Mutations in a minibinder against a DUF3037 domain-containing protein

The target is a DUF3037 domain-containing protein from Sphaerotilaceae.

Target sequence: MTQLACRYALVRFMPHSDTEEFVNIGIVVACPQTGFFGFRLEARKHKRITDFFVGLSPETYTSAVLVMASELHRVKEQLDHRTGEDVATRTRSTFDNVTHAREAMVKFSKARVILADSPEVELERLFSHYVDQTPDAVT

Starting sequence of the 86-residue binder: SEVVRKLRSIMVKILRKMLRFLKRKGVNLESMDAEFIMEVFYLFVYFEYGIEVSDEEAEEIQEEVIRVWRRFVREDRRRRRRRRRR

In silico complex, binder last:
């Protein structure tokens, strides 16, 4: 069997909790079987996000994204350097800790499970599907 | 590319703003990997100039941005060490 059970969550920017309006800005994926922990945040196409929220200050958006990016990069670095624990347990625990519910402008969806041949490829597919939403060329 | 030429012309200004902002936020500048440096750079380019960098443009500029950033971080570390010795 070449398929792996991966967990993933959407990274959501929700600056106004009362309206519950959000835009997906990233994906986090873990595969306990292999020890894979990866993520991708929107790095360049910020206008789509800021245009959706009229009146959002650029500094508010920048600070929220920076905090989440800093946390995800730090967590991946820590996971890559840890030893002495079971890989599956460590990877699962890291994913659960990172994706817990929070009262912040950047939140996570509920964790989901998907079968994938490659966690790295699946991360990119999920990002394309949920975040980038660029249509296929039609000719 | 016109965008790449523009990015080169504003790079030093942007990276200095990044340095000030990240220091104010308490980010460990020495721990930033290449991917993180570029994510923050693109965020500031958008924030300051409204420019969205394409994949092709990113590939063309990335190495230079990282090199200049790491030089700025080393220079900042030297300035902090001199102040502590006074």
């Amino acid at each position: 069997m070449t398929q792996l059970a991966c967990r993933y969550a959407l990274v959501r920017f929700m600056p106004h909790s009362d309206t519950e309006e959000f835009v997906n800005i990233g994906i986090v994926v873990a595969c306990p079987q292999t020890g894979f922990f990866g993520f991708r945040l929107e790095a360049r196409k910020h206008k789509r996000i800021t245009d959706f929220f009229v009146g959002l200050s650029p500094e508010t958006y920048t600070s929220a994204v920076l905090v989440m990016a800093s946390e995800l990069h730090r967590v991946k670095e820590q996971l890559d350097h840890r030893t002495g624990e079971d890989v599956a347990t460590r990877t699962r625990s890291t994913f659960d800790n990172v994706t817990h519910a929070r009262e912040a402008m950047v939140k996570f969806s509920k964790a989901r499970v998907i079968l994938a041949d490659s966690p790295e490829v699946e991360l990119e597919r999920l990002f394309s599907h949920y975040v980038d939403q660029t249509p296929d060329a039609v000719t | 590319s016109e965008v790449v030429r523009k990015l080169r012309s504003i790079m030093v200004k942007i990276l200095r703003k990044m340095l000030r902002f990240l220091k104010r936020k308490g980010v460990n500048l020495e721990s930033m990997d290449a991917e993180f440096i570029m994510e923050v750079f693109y965020l500031f380019v958008y924030f300051e100039y409204g420019i969205e960098v394409s994949d092709e443009e990113a590939e063309e500029i990335q190495e230079e941005v990282i090199r200049v950033w790491r030089r700025f971080v080393r220079e900042d570390r030297r300035r902090r060490r001199r102040r502590r010795r006074r």

The site centres on a helical stretch of the target from P58 to E77, which includes the nonpolar V65, L66 and A69. Beside it lie strand residues F39 and L41 and a largely basic segment from R44 to R48. The binder meets this surface mainly through its second helix, supported by its first helix and the loop leading into its third.

All structures and effects on binding described here are computed, not measured. Each candidate is compared with its parent, the best design up to that point.

(1) E39D and Y42N, both in binder helix 2, together make predicted affinity fall sharply. In the parent, E39 hydrogen-bonds to target H73, and Y42 rests against target A43 and R44. The mutant cannot be placed reliably on the target, so its contacts are unknown, and neither mutation can be blamed alone.

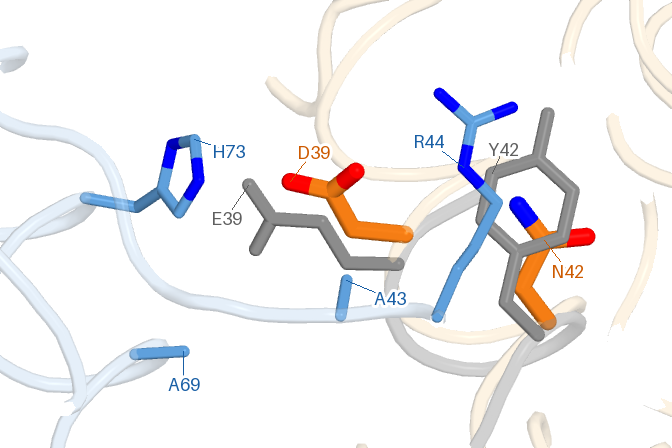
E39D and Y42N near target A43, R44, A69 and H73, with old side chains gray, new ones orange and target residues blue. In every panel, a dashed line is a polar contact in that particular model; the text goes by what most predictions agree on, which may be fewer bonds.

(2) With E39L, predicted affinity rises greatly. The position trades its hydrogen bond to target H73 for packing against target L41 and A43, while binder Y46 gains contact with target Y61 and T62. This nonpolar patch probably accommodates leucine more readily than a carboxylate, which is costly to shield from water. E39L is carried forward.

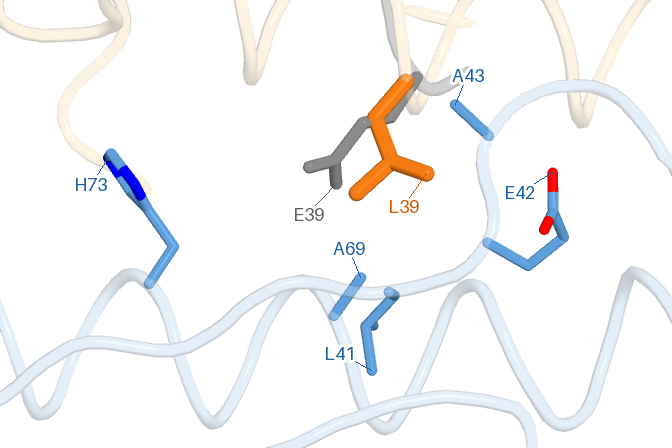
E39L with target L41, A43, A69 and H73.

(3) L43F, in helix 2, causes a large fall in predicted affinity. Phenylalanine keeps leucine's contacts with target H46, T62, V65 and L66 and adds Y61. However, binder Y46 loses target Y61, and binder F36 loses target F39, suggesting that the bulkier ring disturbs the surrounding fit.

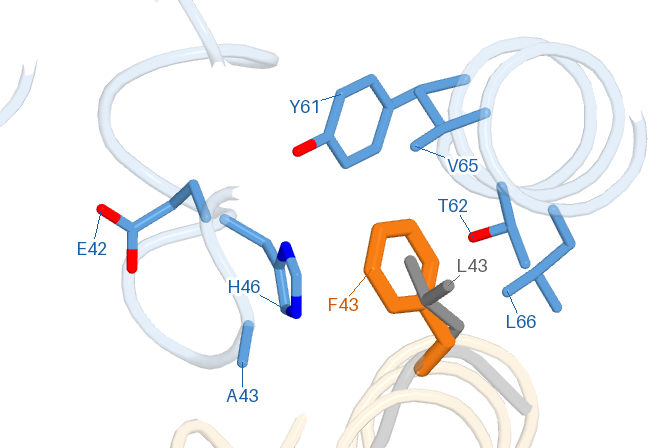
L43F among target H46, Y61, T62, V65 and L66.

(4) F36A, also in helix 2, lowers predicted affinity. The parent's ring lies against target F39, A69 and H73, whereas alanine holds no lasting contact. The binder shifts, with its F21 moving from target L66 to E59 and T62, so the ring appears to help fix its position.

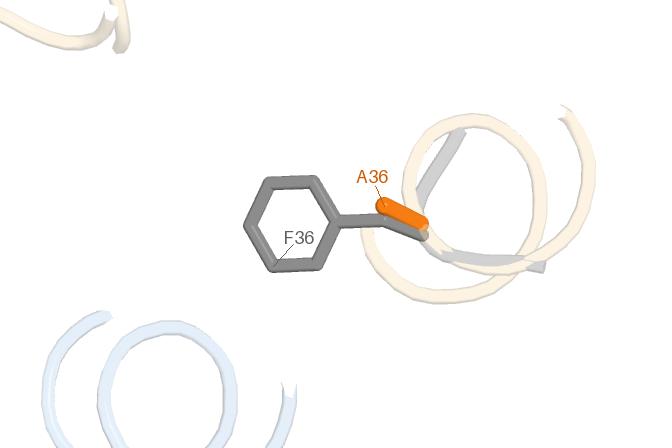
F36A, with the old binder superimposed on the new pose.

(5) K25Q, in helix 1, raises predicted affinity. Both residues touch target S70 and hydrogen-bond through their backbone to target R74, so the contacts do not explain the gain. Removing a positive charge near that arginine may relieve repulsion. The parent now carries K25Q and E39L.

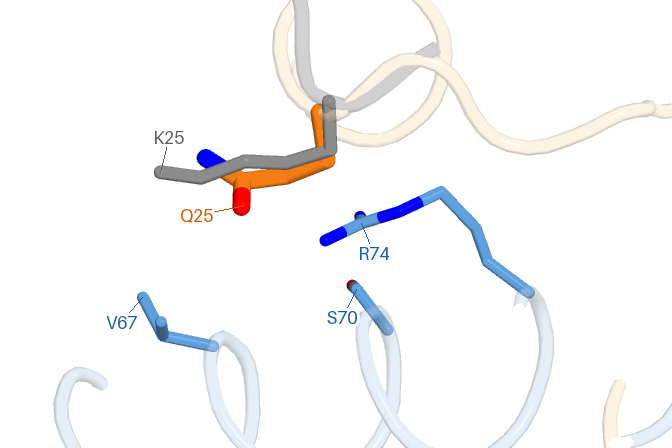
K25Q beside target V67, S70 and R74.

(6) With E52M, in the loop after helix 2, predicted affinity falls. Glutamate lies along target R44 and K45 and hydrogen-bonds to the backbone of target H46 and K47, while methionine only touches K47. The carboxylate likely suits both the backbone amides and the positive charge here.

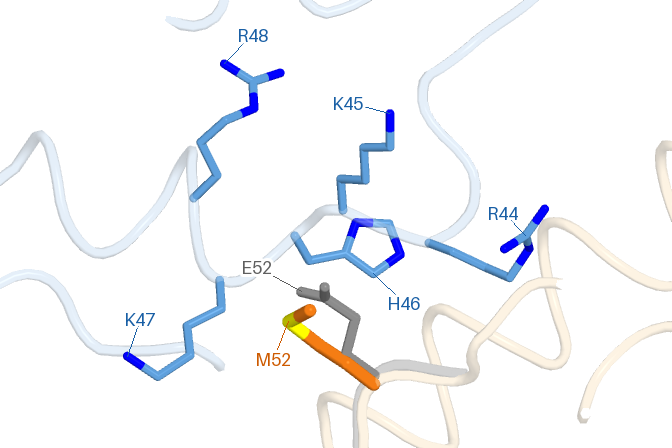
E52M beside target R44 through R48.

(7) Pairing F44D in helix 2 with E52I sends predicted affinity steeply down. Aspartate gives up the ring's packing on target L66, and isoleucine touches target H46 without replacing glutamate's hydrogen bonds. Either loss could matter, and their shares cannot be separated.

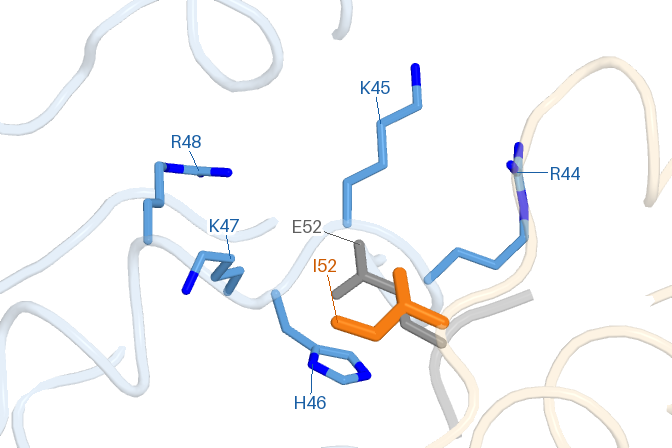
E52I with target R44 through R48.

(8) D55P, in helix 3, leaves predicted affinity about the same. A salt bridge to target R44 becomes a packing contact, and binder V53 and A58 lose touch with that arginine. The bridge may contribute little, or proline may compensate for it. The parent keeps D55.

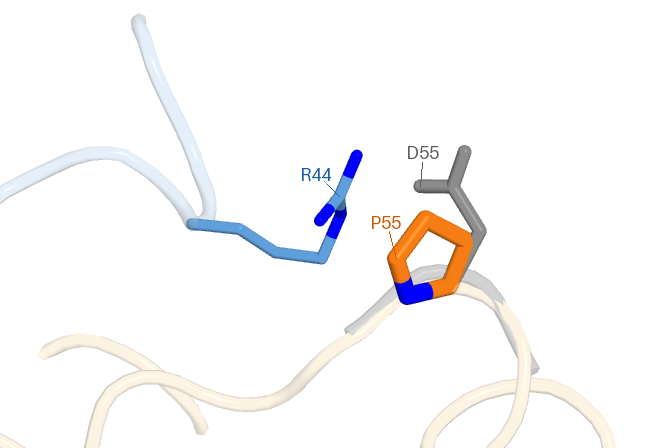
D55P next to target R44.

(9) After Y42L, predicted affinity is essentially unchanged, and the parent stands. Leucine still contacts target A43, but this position and binder V53 and A58 no longer pack against target R44. As in candidate 8, close packing around that arginine seems dispensable.

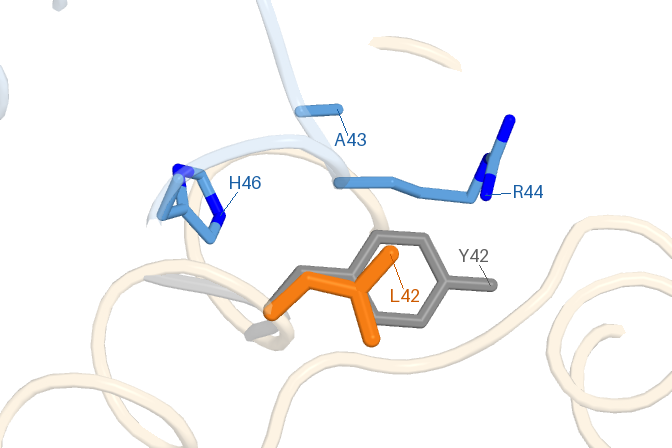
Y42L with target A43, R44 and H46.

(10) S31V, in the loop after helix 1, is combined with L43V, and predicted affinity falls sharply. V31 stays against target E77 but loses serine's hydrogen bond to target H73. V43 touches target T62 and L66, giving up H46 and V65. Valine may be too short there, although this pair does not isolate its effect.

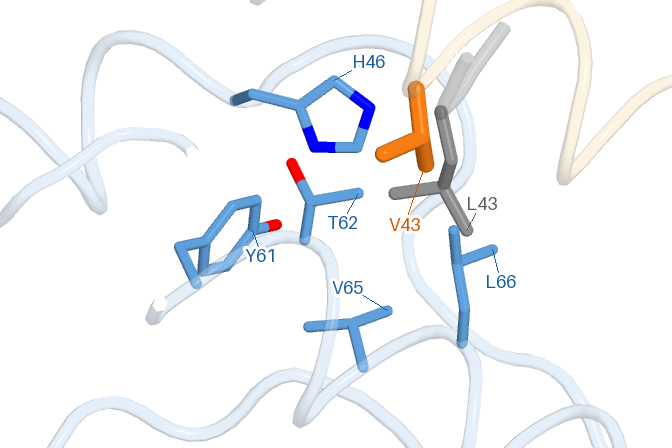
L43V among target H46, T62, V65 and L66.

(11) L43T brings a fall in predicted affinity. Threonine hydrogen-bonds to target H46 and contacts target T62 and L66, but loses V65. The polar bond apparently cannot replace nonpolar packing. Taken with the phenylalanine and valine candidates, this suggests that leucine's size and shape suit the position.

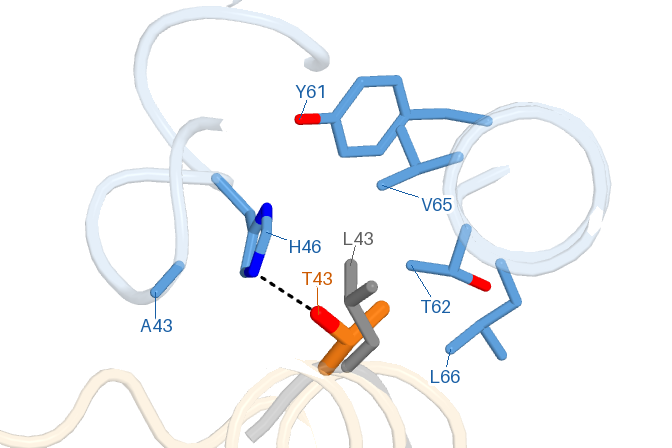
L43T among target H46, T62, V65 and L66.

(12) F36A is repeated on the parent that now includes K25Q, and predicted affinity falls steeply. Packing against target F39, A69 and H73 again disappears and the binder shifts, breaking hydrogen bonds from its Q25 and N28 to target R74 and E77, respectively. Both results point to the ring as an anchor.

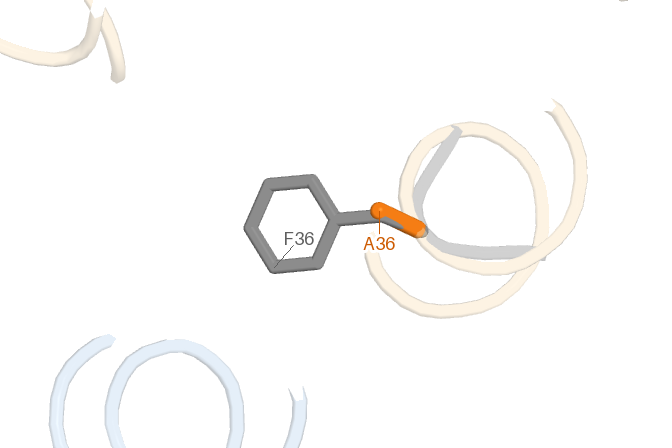
F36A, with the old binder overlaid on the new pose.

(13) F21M, in helix 1, lowers predicted affinity greatly. Both side chains contact target L66, although binder Q25 loses its packing on target S70. These small differences hardly explain so large a fall; a rigid ring may cover L66 better than flexible methionine does.

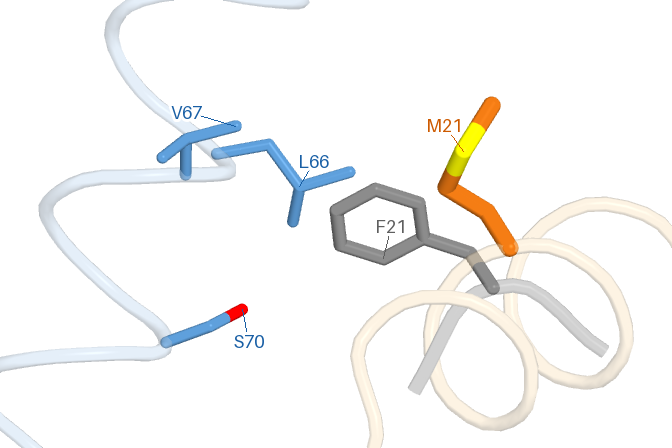
F21M facing target L66, V67 and S70.

(14) With S31R, predicted affinity holds roughly steady. Arginine remains against target E77 and reaches target H81, but the hydrogen bond to target H73 goes, as do binder N28's contacts with E77. These loop interactions appear exchangeable, and the mutation is not kept.

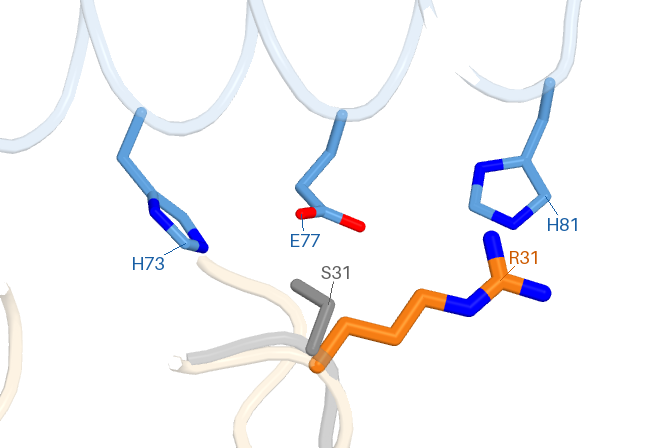
S31R near target H73, E77 and H81.

(15) F44M and F47G enter helix 2 together, and predicted affinity rises. M44 preserves contact with target L66. F47 had rested on target E59 and T62, whereas glycine only grazes these and P58, and binder Y46 gains contact with target K47. Removing a ring beside a charged residue may let the helix settle, but neither mutation is tested alone. Both join the parent.

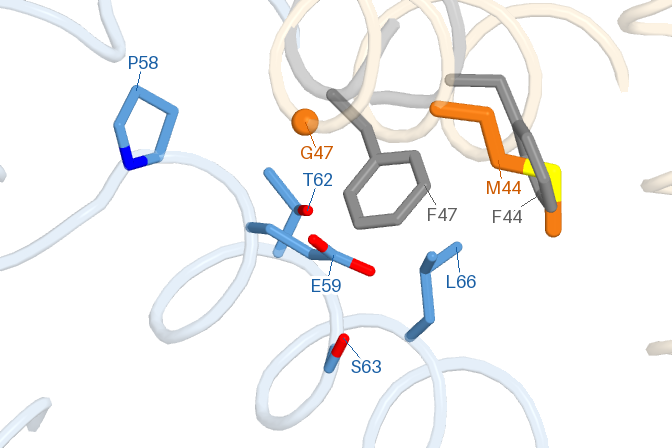
F44M and F47G with target P58, E59, T62 and L66.

(16) F21Y makes no appreciable difference to predicted affinity. The ring stays on target L66, and a hydrogen bond to the backbone of target V67 replaces packing against that residue. Set beside F21M, this suggests that the aromatic ring is what matters. F21 is retained.

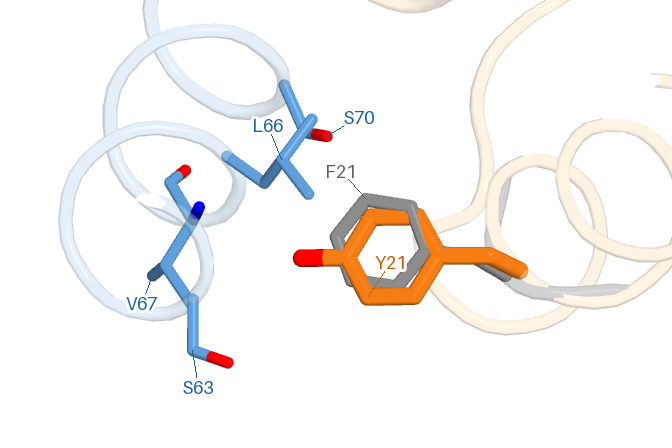
F21Y facing target S63, L66, V67 and S70.

(17) For Q25S, predicted affinity stays about level, and the parent is unchanged. Serine loses contact with target S70 but keeps the backbone hydrogen bond to target R74, implying that glutamine's length is not needed.

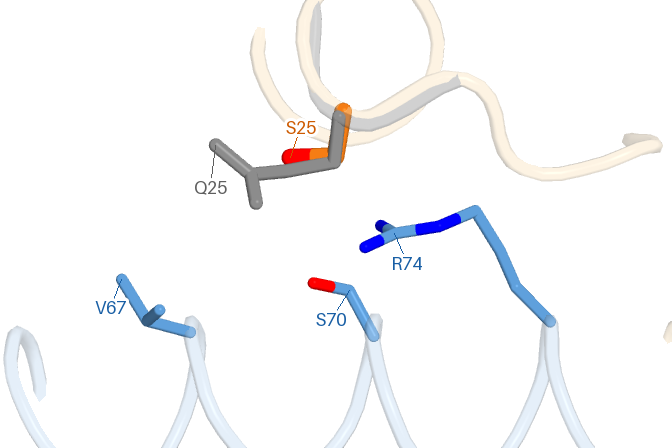
Q25S beside target V67, S70 and R74.

(18) Q25E leaves predicted affinity much as it was and is not adopted. Glutamate keeps glutamine's contacts and adds a salt bridge to target R74, with no net benefit. Since glutamine, serine and glutamate perform alike, the earlier gain probably comes from removing lysine.

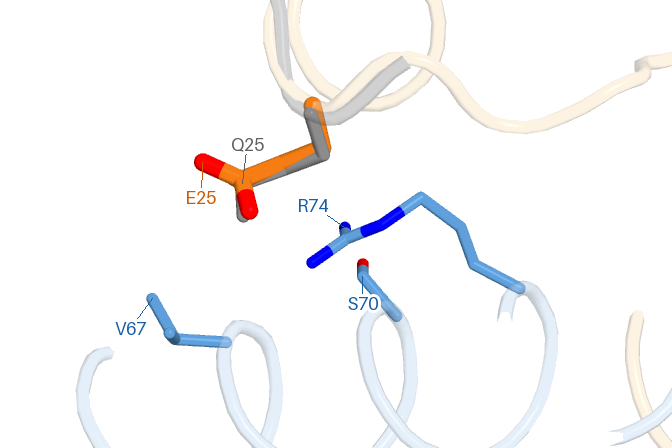
Q25E with target V67, S70 and R74.

The best design overall is candidate 15, which carries K25Q, E39L, F44M and F47G. Its predicted affinity is far above that of the starting binder, and its interface is modelled with confidence.

Final sequence: SEVVRKLRSIMVKILRKMLRFLKRQGVNLESMDAEFIMLVFYLMVYGEYGIEVSDEEAEEIQEEVIRVWRRFVREDRRRRRRRRRR

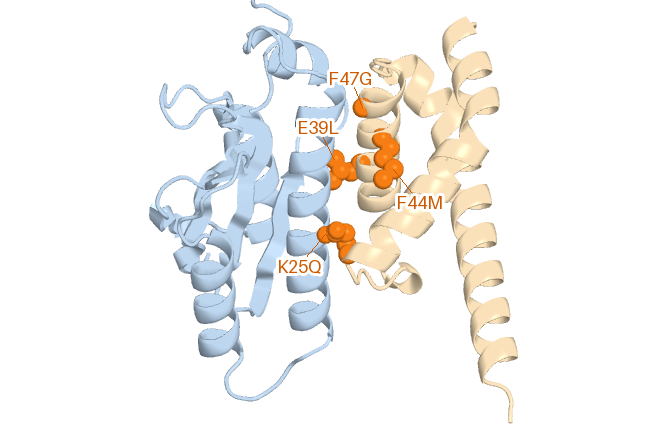
The final complex, with the target pale blue, the binder pale orange and side chains that differ from the start as orange spheres.

Against this target, the predictions favor a closely fitted nonpolar core. On the binder, that means an aromatic ring at 21 against target L66, phenylalanine at 36 against target F39, A69 and H73, leucine at 39 against target L41 and A43, and leucine at 43 among target H46, T62, V65 and L66. They also favor glutamate at binder position 52, bonded to the backbone of target H46 and K47, and a neutral polar or acidic residue at binder position 25. Binder M44 and G47 are favored as a pair, while positions 31, 42 and 55 tolerate the single mutations tried.

The predictions disfavor lysine at binder position 25, methionine at 21, removal of the ring at 36, a bulkier or smaller β-branched residue at 43, and a nonpolar residue at 52. In these candidates, a new hydrogen bond or salt bridge is not enough to raise predicted affinity.